# Editing a minibinder against a flavin reductase family protein

The binder covers a mixed surface on an actinomycete flavin reductase family protein: strands bearing aliphatic and aromatic side chains, neighbouring loops, and helices rich in arginine. All structures and binding outcomes here are computed, not measured.

Target sequence: MIQDRQTAPPLPRPDLRRAFGQFPSGVTAIAALVDGTALGIAVSSFTTVSLDPPLVSICVMETSRTWERLRTADRIGVSVLGAEHAETARRLAAPAEHRFTAEDWCAGDGGAIRFTGTPAWLECSLEQEIPAGDHVLALLRIRRVESDAAVLPLVYHASGFHRLAH

Starting binder, 80 residues: MNPESYTKEERREFVRAIIAFVRSEQKELGYLKPSYDAIVEKIEELADDSLESFKALMQYLIDLGFDFFLHNYEHGRYRA

Predicted structure:
């Protein structure tokens, strides 16, 4: 029996979920003003990509209502969330009307949103979107960067927000 | 997210997980209790084992913007 590589059975979803679930991540807030409205999401898919040009990436669900609007912003803020930002992350994971109700953010002249007290903040513009199955990979070009090495990061793993041990 | 690829048992696991997520958010963000009670009520209304209700549940969560939960559940990073 010859198996056609184009019709191979799909991998079992439980096996994929089990394997993916082992990988820990940071948490970033992806946020901007769009038409005067603060919009944002928390993502666990942020990674660095390139120094020249300076690029980072996130993977967002292709059905994300918030990304559909965020992608139109001139500047998008990327805040790497810190160990003290679990509540911020939870608000950003809540329905949209609850995300910006605290006084822990501000917007710059280009509309990129920054959360206070983070280990890093990036002001970005959308460089490219690449379809990636049920997600879109968004490459973001870094326009400005700030960091604070004294602030430890927030970690997401196994359904929870954690701190690094020191 | 492909709702049609979920077995009946996987749909039940998903429902338990989203309710657990909403209750965890409610506990940690206390002041949102009435809003989150309404969300759980809607989830329970749509949790009748049928594929049609499951599709409606997925769309409801997408419309509310539960992006973080949906991504992490699908990638095995959230378990009830």
């Amino acid at each position: 029996m010859i198996q056609d590589r184009q019709t191979a059975p799909p991998l079992p979803r439980p096996d994929l979920r089990r394997a993916f679930g082992q990988f820990p991540s940071g948490v970033t807030a992806i946020a901007a003003l769009v038409d005067g409205t603060a919009l944002g999401i928390a993502v666990s898919s942020f990674t660095t990509v390139s120094l020249d040009p300076p690029l980072v990436s996130i993977c967002v669900m292709e059905t994300s209502r918030t990304w559909e609007r965020l992608r139109t912003a001139d500047r998008i803020g990327v805040s790497v969330l810190g160990a003290e930002h679990a509540e911020t992350a939870r608000r950003l994971a809540a329905p949209a009307e609850h995300r910006f109700t605290a006084e822990d953010w501000c917007a710059g002249d280009g509309g990129a949103i920054r959360f206070t007290g983070t280990p890093a903040w990036l002001e970005c513009s959308l460089e490219q979107e690449i379809p990636a199955g049920d997600h879109v990979l968004a490459l973001l070009r870094i326009r400005r960067v700030e960091s604070d090495a004294a602030v430890l990061p927030l970690v997401y793993h196994a359904s929870g927000f954690h701190r690094l041990a020191h | 997210m492909n709702p049609e690829s979920y077995t009946k048992e996987e749909r039940r696991e998903f429902v338990r997980a989203i309710i657990a997520f909403v209750r965890s958010e409610q506990k940690e963000l206390g002041y949102l209790k009435p809003s989150y009670d309404a969300i759980v009520e809607k989830i329970e209304e749509l949790a009748d084992d049928s594929l049609e209700s499951f599709k409606a549940l997925m769309q409801y969560l997408i419309d509310l913007g539960f992006d973080f939960f949906l991504h992490n559940y699908e990638h095995g990073r959230y378990r009830a």

Each variant is compared with the working design, the best one so far, beginning with the starting binder. Edited positions always belong to the binder.

## L64I, D67S and F68I

Do these edits improve, impair or maintain binding?

Prediction: They likely impair it severely.

In helix 4, D67 hydrogen-bonds to target S64, and F68 rests against target A42, V43, A93, Y156 and F161. L64, in helix 3, only grazes the target. The variant has no reliable placement. Losing the broad aromatic ring is a plausible cause, but no edit is isolated.

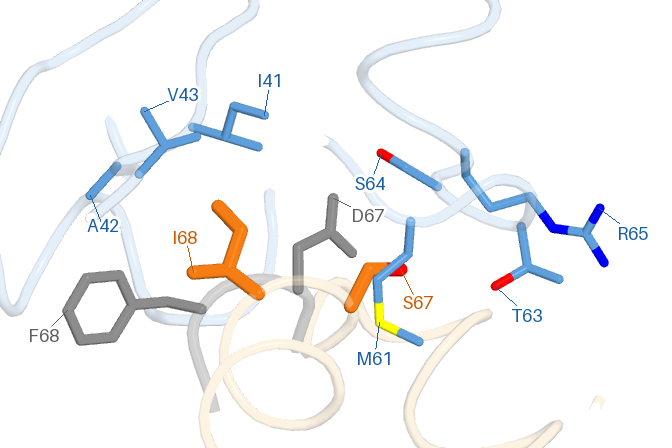
F68I and D67S overlaid on the earlier pose near target A42, V43 and S64, with old side chains gray, new ones orange and target residues blue. In every panel, a dashed line is a polar contact in that particular model; the text counts only contacts that most of the models share.

## L70F

Does this variant bind better or worse than the working design?

Prediction: Much worse.

L70, in helix 4, lies against target M61. With phenylalanine there, the complex cannot be modelled confidently. Both residues are hydrophobic, so the larger, rigid ring may simply not fit.

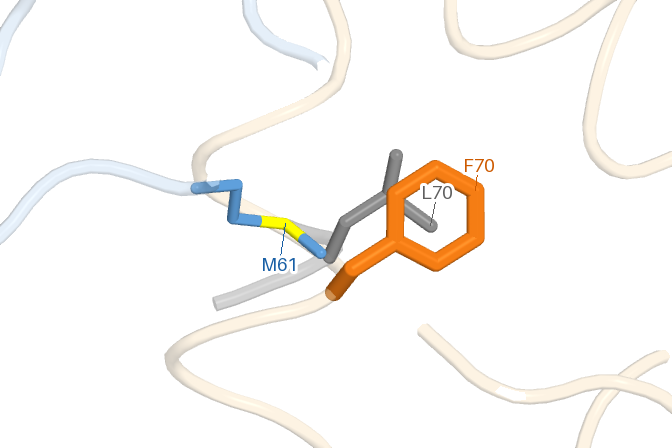
L70F overlaid on the earlier pose beside target M61.

## L64I and Y73R

What outcome is expected relative to the working design?

Prediction: Binding is greatly impaired.

L64 brushes target P95, A96 and R99, while Y73 in helix 4 brushes target R17. No dependable pose emerges, which such light contacts do not explain. A new arginine might repel R17, though L64I also appears in the earlier three-edit variant.

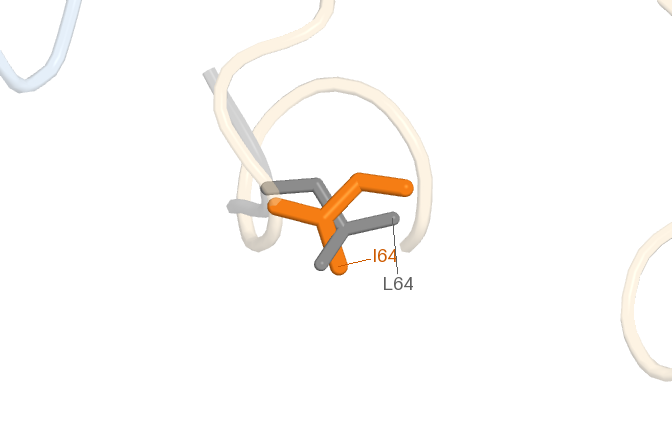
L64I overlaid on the earlier pose, with no target residue near enough to draw.

## R77Q

Does this variant bind less or more avidly?

Prediction: More avidly.

R77, in the final loop, hydrogen-bonds to target S25 and uses its backbone to bond with target Y156 and S159. Q77 keeps the backbone pairing with S159, lies against Y156 and hydrogen-bonds to the target backbone at G21, A158 and S159. Binder R79 loses its bond to S159.

An amide both donates and accepts hydrogen bonds, which probably suits this exposed backbone. R77Q enters the working design.

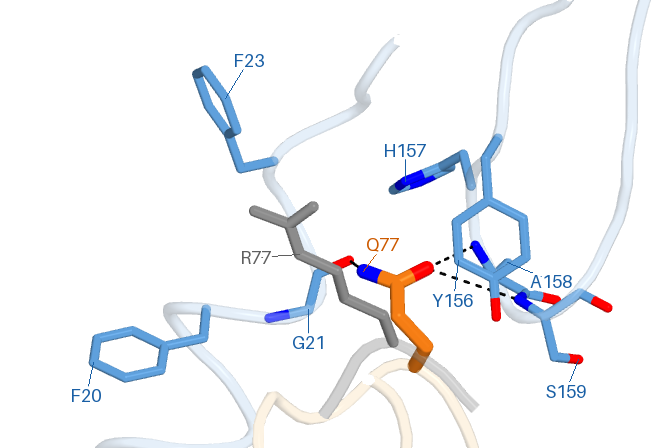
R77Q among target G21, Y156, A158 and S159.

## M1H and E28Q

Can these edits be regarded as beneficial?

Prediction: No, they are strongly detrimental.

The terminal M1 skims target D134, and H1 skims target T63 as well. In helix 1, position 28 stays against target R90 but loses its negative charge, while binder S24 loses a hydrogen bond to R90. These small shifts do not account for so large a drop.

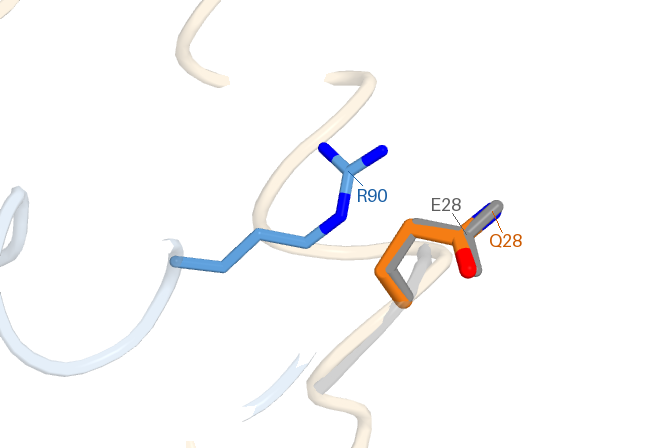
E28Q beside target R90.

## E25Q, E74L and Y78I

Do these edits weaken or strengthen the association?

Prediction: They strengthen it.

In helix 1, Q25 replaces a salt bridge to target R90 with hydrogen bonds to its side chain and backbone. In helix 4, L74 gives up a salt bridge with target R13 and settles against target M61. In the final loop, Y78 rests on target S159, whereas I78 rests on target Y156 and makes a backbone hydrogen bond to target R17.

Added nonpolar contact and hydrogen bonding may outweigh the lost ion pairs, though credit cannot be divided. All three edits are carried forward.

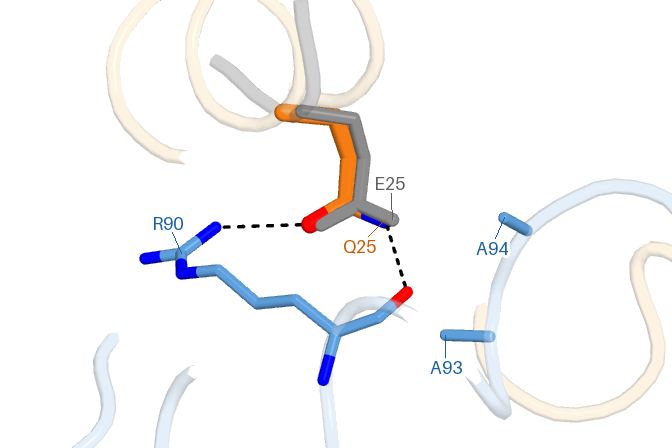
E25Q near target R90, A93 and A94.

## Q25N and Y73L

Is binding improved, impaired or maintained?

Prediction: It is likely impaired.

The shorter N25 still hydrogen-bonds to target R90 but no longer reaches its backbone. Y73 now lies against target R17 and bonds to it through the binder backbone, whereas L73 hardly meets it. Binder I78 also loses its bond to R17. Reduced contact at either arginine could explain the decline.

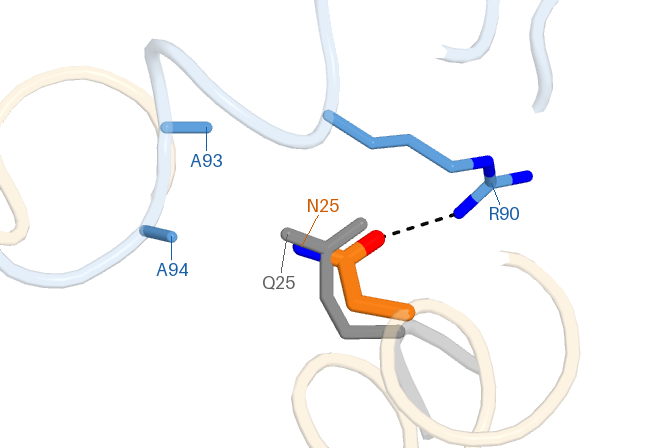
Q25N near target R90, A93 and A94.

## Y6N and F68L

Is this a better or worse binder than the working design?

Prediction: A far worse one.

L68 touches target A42, V43 and A93 but loses target Y156 and F161, suggesting that leucine cannot span this pocket. Position 6, in the opening loop, moves from target R13 to target L11, and binder S5 and E10 lose their bonds to R13. Either disruption could matter.

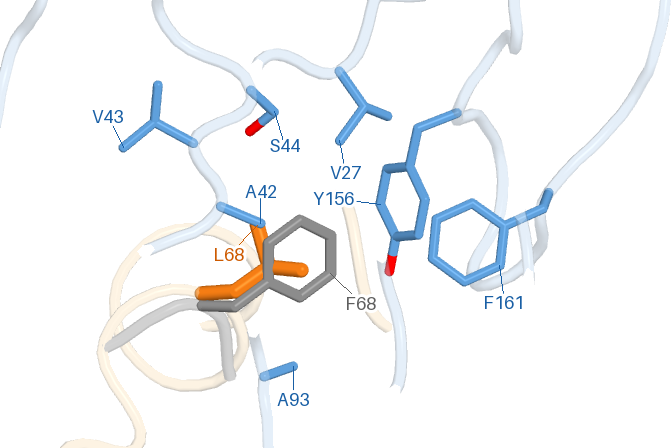
F68L among target A42, V43, A93, Y156 and F161.

## D67A

How is this variant expected to compare?

Prediction: Binding is impaired.

D67 hydrogen-bonds to target S64 and fits against both it and target I41. Alanine makes only glancing contact with target M61 and S64. This lone edit suggests that the site rewards a side chain able to reach the serine and accept a hydrogen bond.

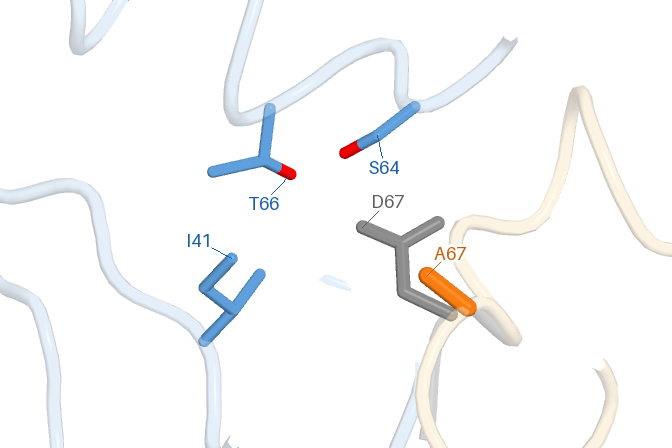
D67A near target I41, S64 and T66.

## M1W and Y36M

Is the target bound less or more avidly?

Prediction: About equally avidly.

M1 now touches target M61, as does W1. In helix 2, M36 preserves the contact of Y36 with target P95. Each replacement still offers nonpolar surface, which may be enough here. The working design stays unchanged.

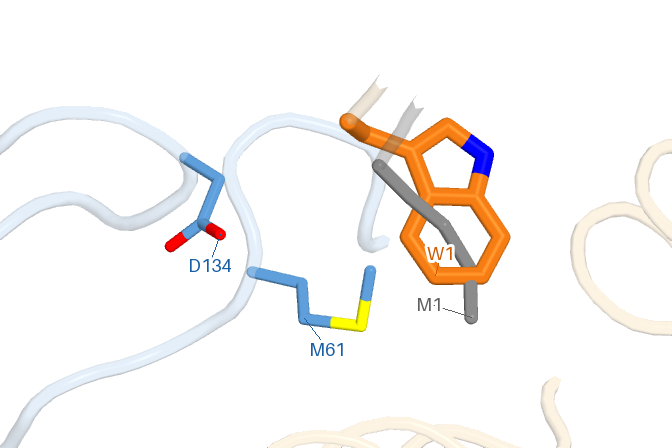
M1W near target M61 and D134.

## E28Q and S35L

Do these edits benefit engagement of the target?

Prediction: No, they are roughly inconsequential.

Q28 remains against target R90. In helix 2, L35 trades the serine's hydrogen bond to target H98 for nonpolar contact with target P95 and H98. E28Q is therefore tolerable here, which casts suspicion on M1H in the earlier pair, although the backgrounds differ and L35 could be compensating. Neither edit is kept.

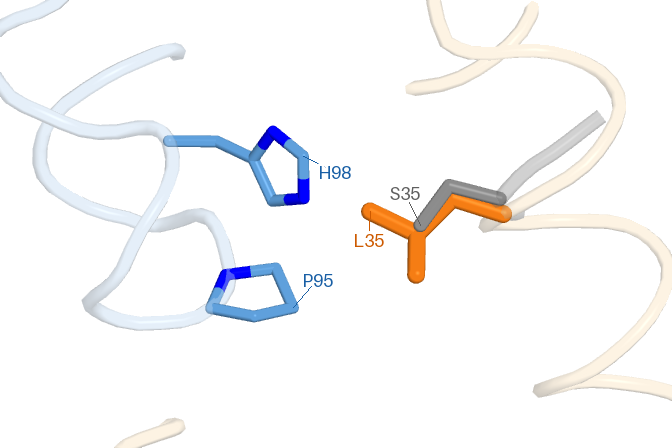
S35L beside target P95 and H98.

## S5D and Y73F

Is the association weakened or strengthened?

Prediction: Neither.

In the opening loop, D5 loses the serine's hydrogen bond to target R13 and scarcely touches it, despite their opposite charges. F73 retains both the packing and the backbone hydrogen bond with target R17, so the tyrosine hydroxyl appears dispensable. The working design stands.

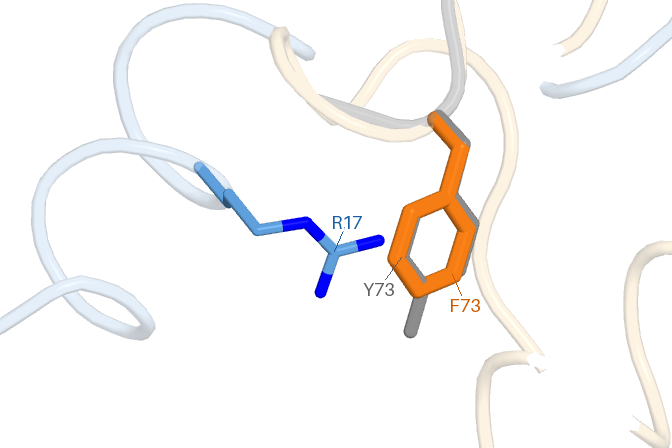
Y73F beside target R17.

## L32N and H71T

Does this pair improve, impair or maintain binding?

Prediction: It likely impairs it.

Loop residue L32 leans on target H98, but N32 finds no lasting contact, and binder S35 loses its bond to H98. In helix 4, T71 keeps the histidine's hydrogen bond to target H135 and adds packing. The loss around H98 seems the likelier cause, though it is not isolated.

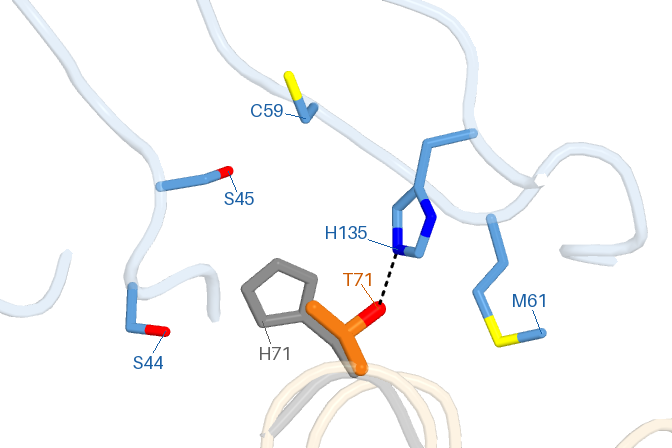
H71T near target S44, M61 and H135.

## L29F and I39V

Does binding get better or worse?

Prediction: Worse.

Loop position 29 touches target E87, R90 and R91 with either side chain. In helix 2, shortening I39 removes a faint contact with target P95. The contacts offer little explanation, and altered packing within the binder is one possibility.

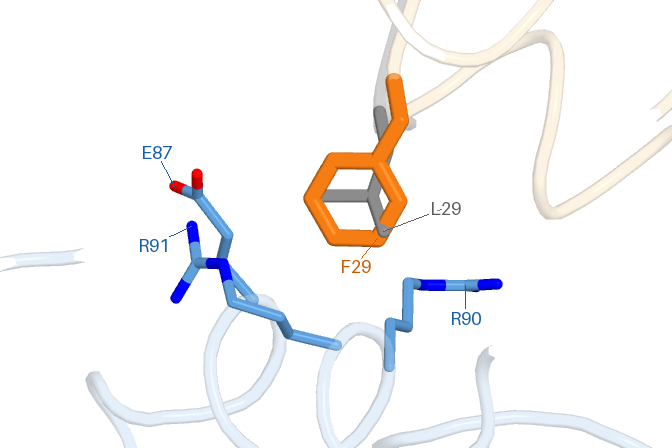
L29F against target E87, R90 and R91.

## E10Q, F68Y and L74A

What is the expected effect on binding?

Prediction: Severe impairment.

E10Q removes the charge behind a salt bridge from helix 1 to target R13. F68Y brings a hydroxyl to the largely nonpolar pocket by target A42 and F161, and L74A shrinks the side chain touching target M61. No trustworthy pose results, and any of the three could contribute.

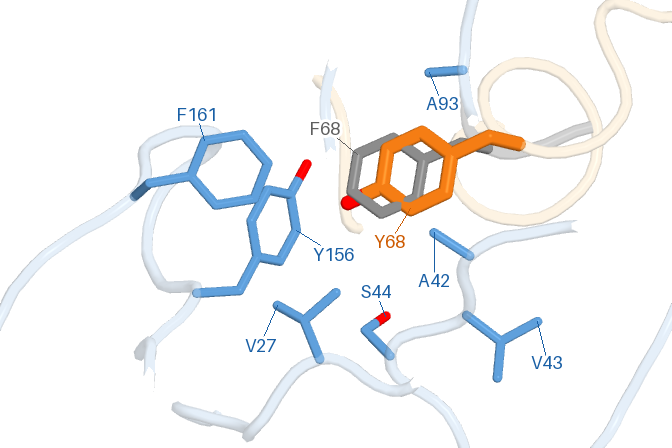
F68Y among target A42, A93, Y156 and F161.

## L64F

Does this variant hold the target less or more avidly?

Prediction: Less avidly.

L64 now sits against target P95, while F64 only grazes P95 and target A96. A larger side chain thus makes less contact. Both variants containing L64I also fare badly, so the shape of leucine may matter more than hydrophobicity alone.

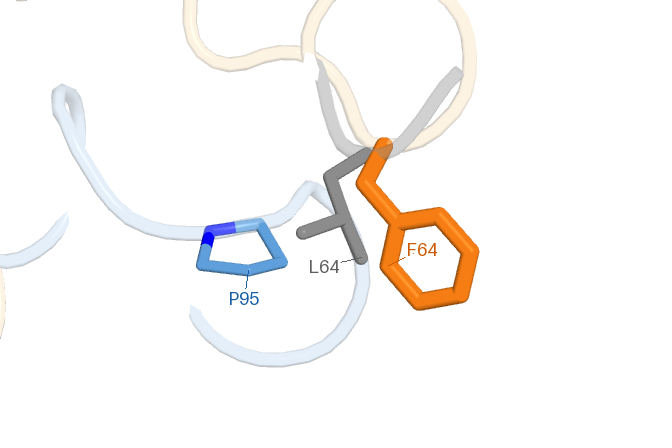
L64F beside target P95.

## E10D, D63F and Y73F

Are these edits beneficial?

Prediction: No, they are highly detrimental.

E10D shortens the acid paired with target R13, and D63F removes the helix 3 acid paired with target R65. The variant cannot be placed with confidence. Since Y73F is tolerated alongside S5D, disturbing one or both salt bridges is the more plausible cause.

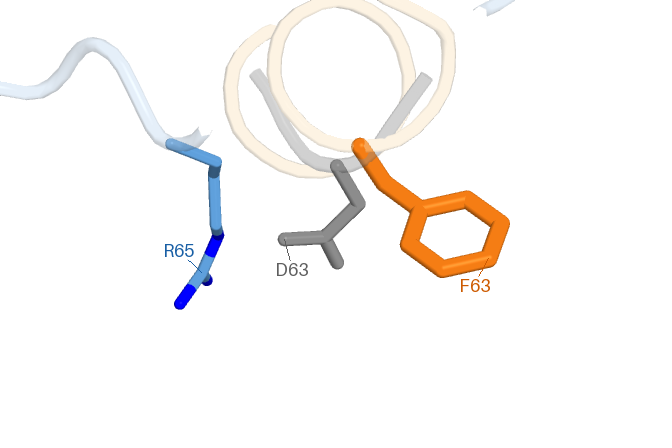
D63F overlaid on the earlier pose beside target R65.

## G30P and S35V

Do these edits weaken or strengthen the association?

Prediction: They strengthen it.

Loop position 30 has no persistent target contact before or after, though proline may stiffen the loop. V35 replaces the hydrogen bond to target H98 with nonpolar contact, and binder L29 loses touch with target R91. S35L gives no gain alongside E28Q, so any benefit may come from valine's compact shape, the proline, or both. Both edits are kept.

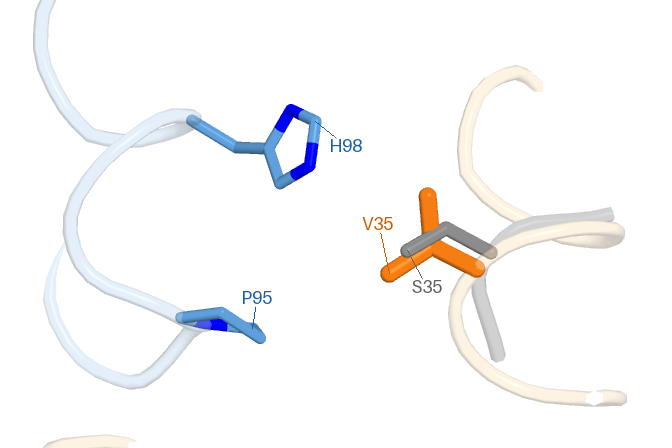
S35V beside target P95 and H98.

## What this target wants from a binder

The best design carries E25Q, G30P, S35V, E74L, R77Q and Y78I. It is predicted to bind far better than the starting binder, with a confidently modelled interface.

Final sequence: MNPESYTKEERREFVRAIIAFVRSQQKELPYLKPVYDAIVEKIEELADDSLESFKALMQYLIDLGFDFFLHNYLHGQIRA

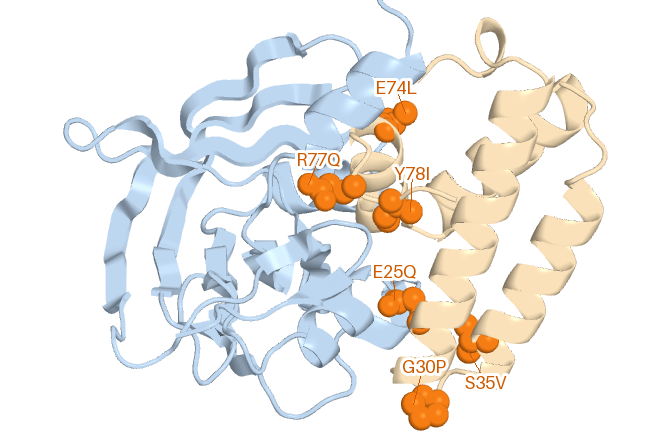
The final complex, with the target pale blue, the binder pale orange and side chains that differ from the start as orange spheres.

The predictions favor a conserved core in helix 4: F68 in the pocket of target A42, A93, Y156 and F161, D67 bonding to target S64, and L70 and L74 against target M61. Every variant replacing F68 fares far worse, although each includes other edits.

Around that core, they favor glutamine at 77 for the target's exposed backbone, glutamine at 25 for target R90, an aromatic ring at 73 beside target R17, and acids at 10 and 63 for target R13 and R65. Near target P95 and H98, they favor L32, L64 and V35 paired with P30. Much of this rests on combined edits.

The clearest things to avoid, each predicted to weaken binding on its own, are phenylalanine at 64 or 70 and alanine at 67.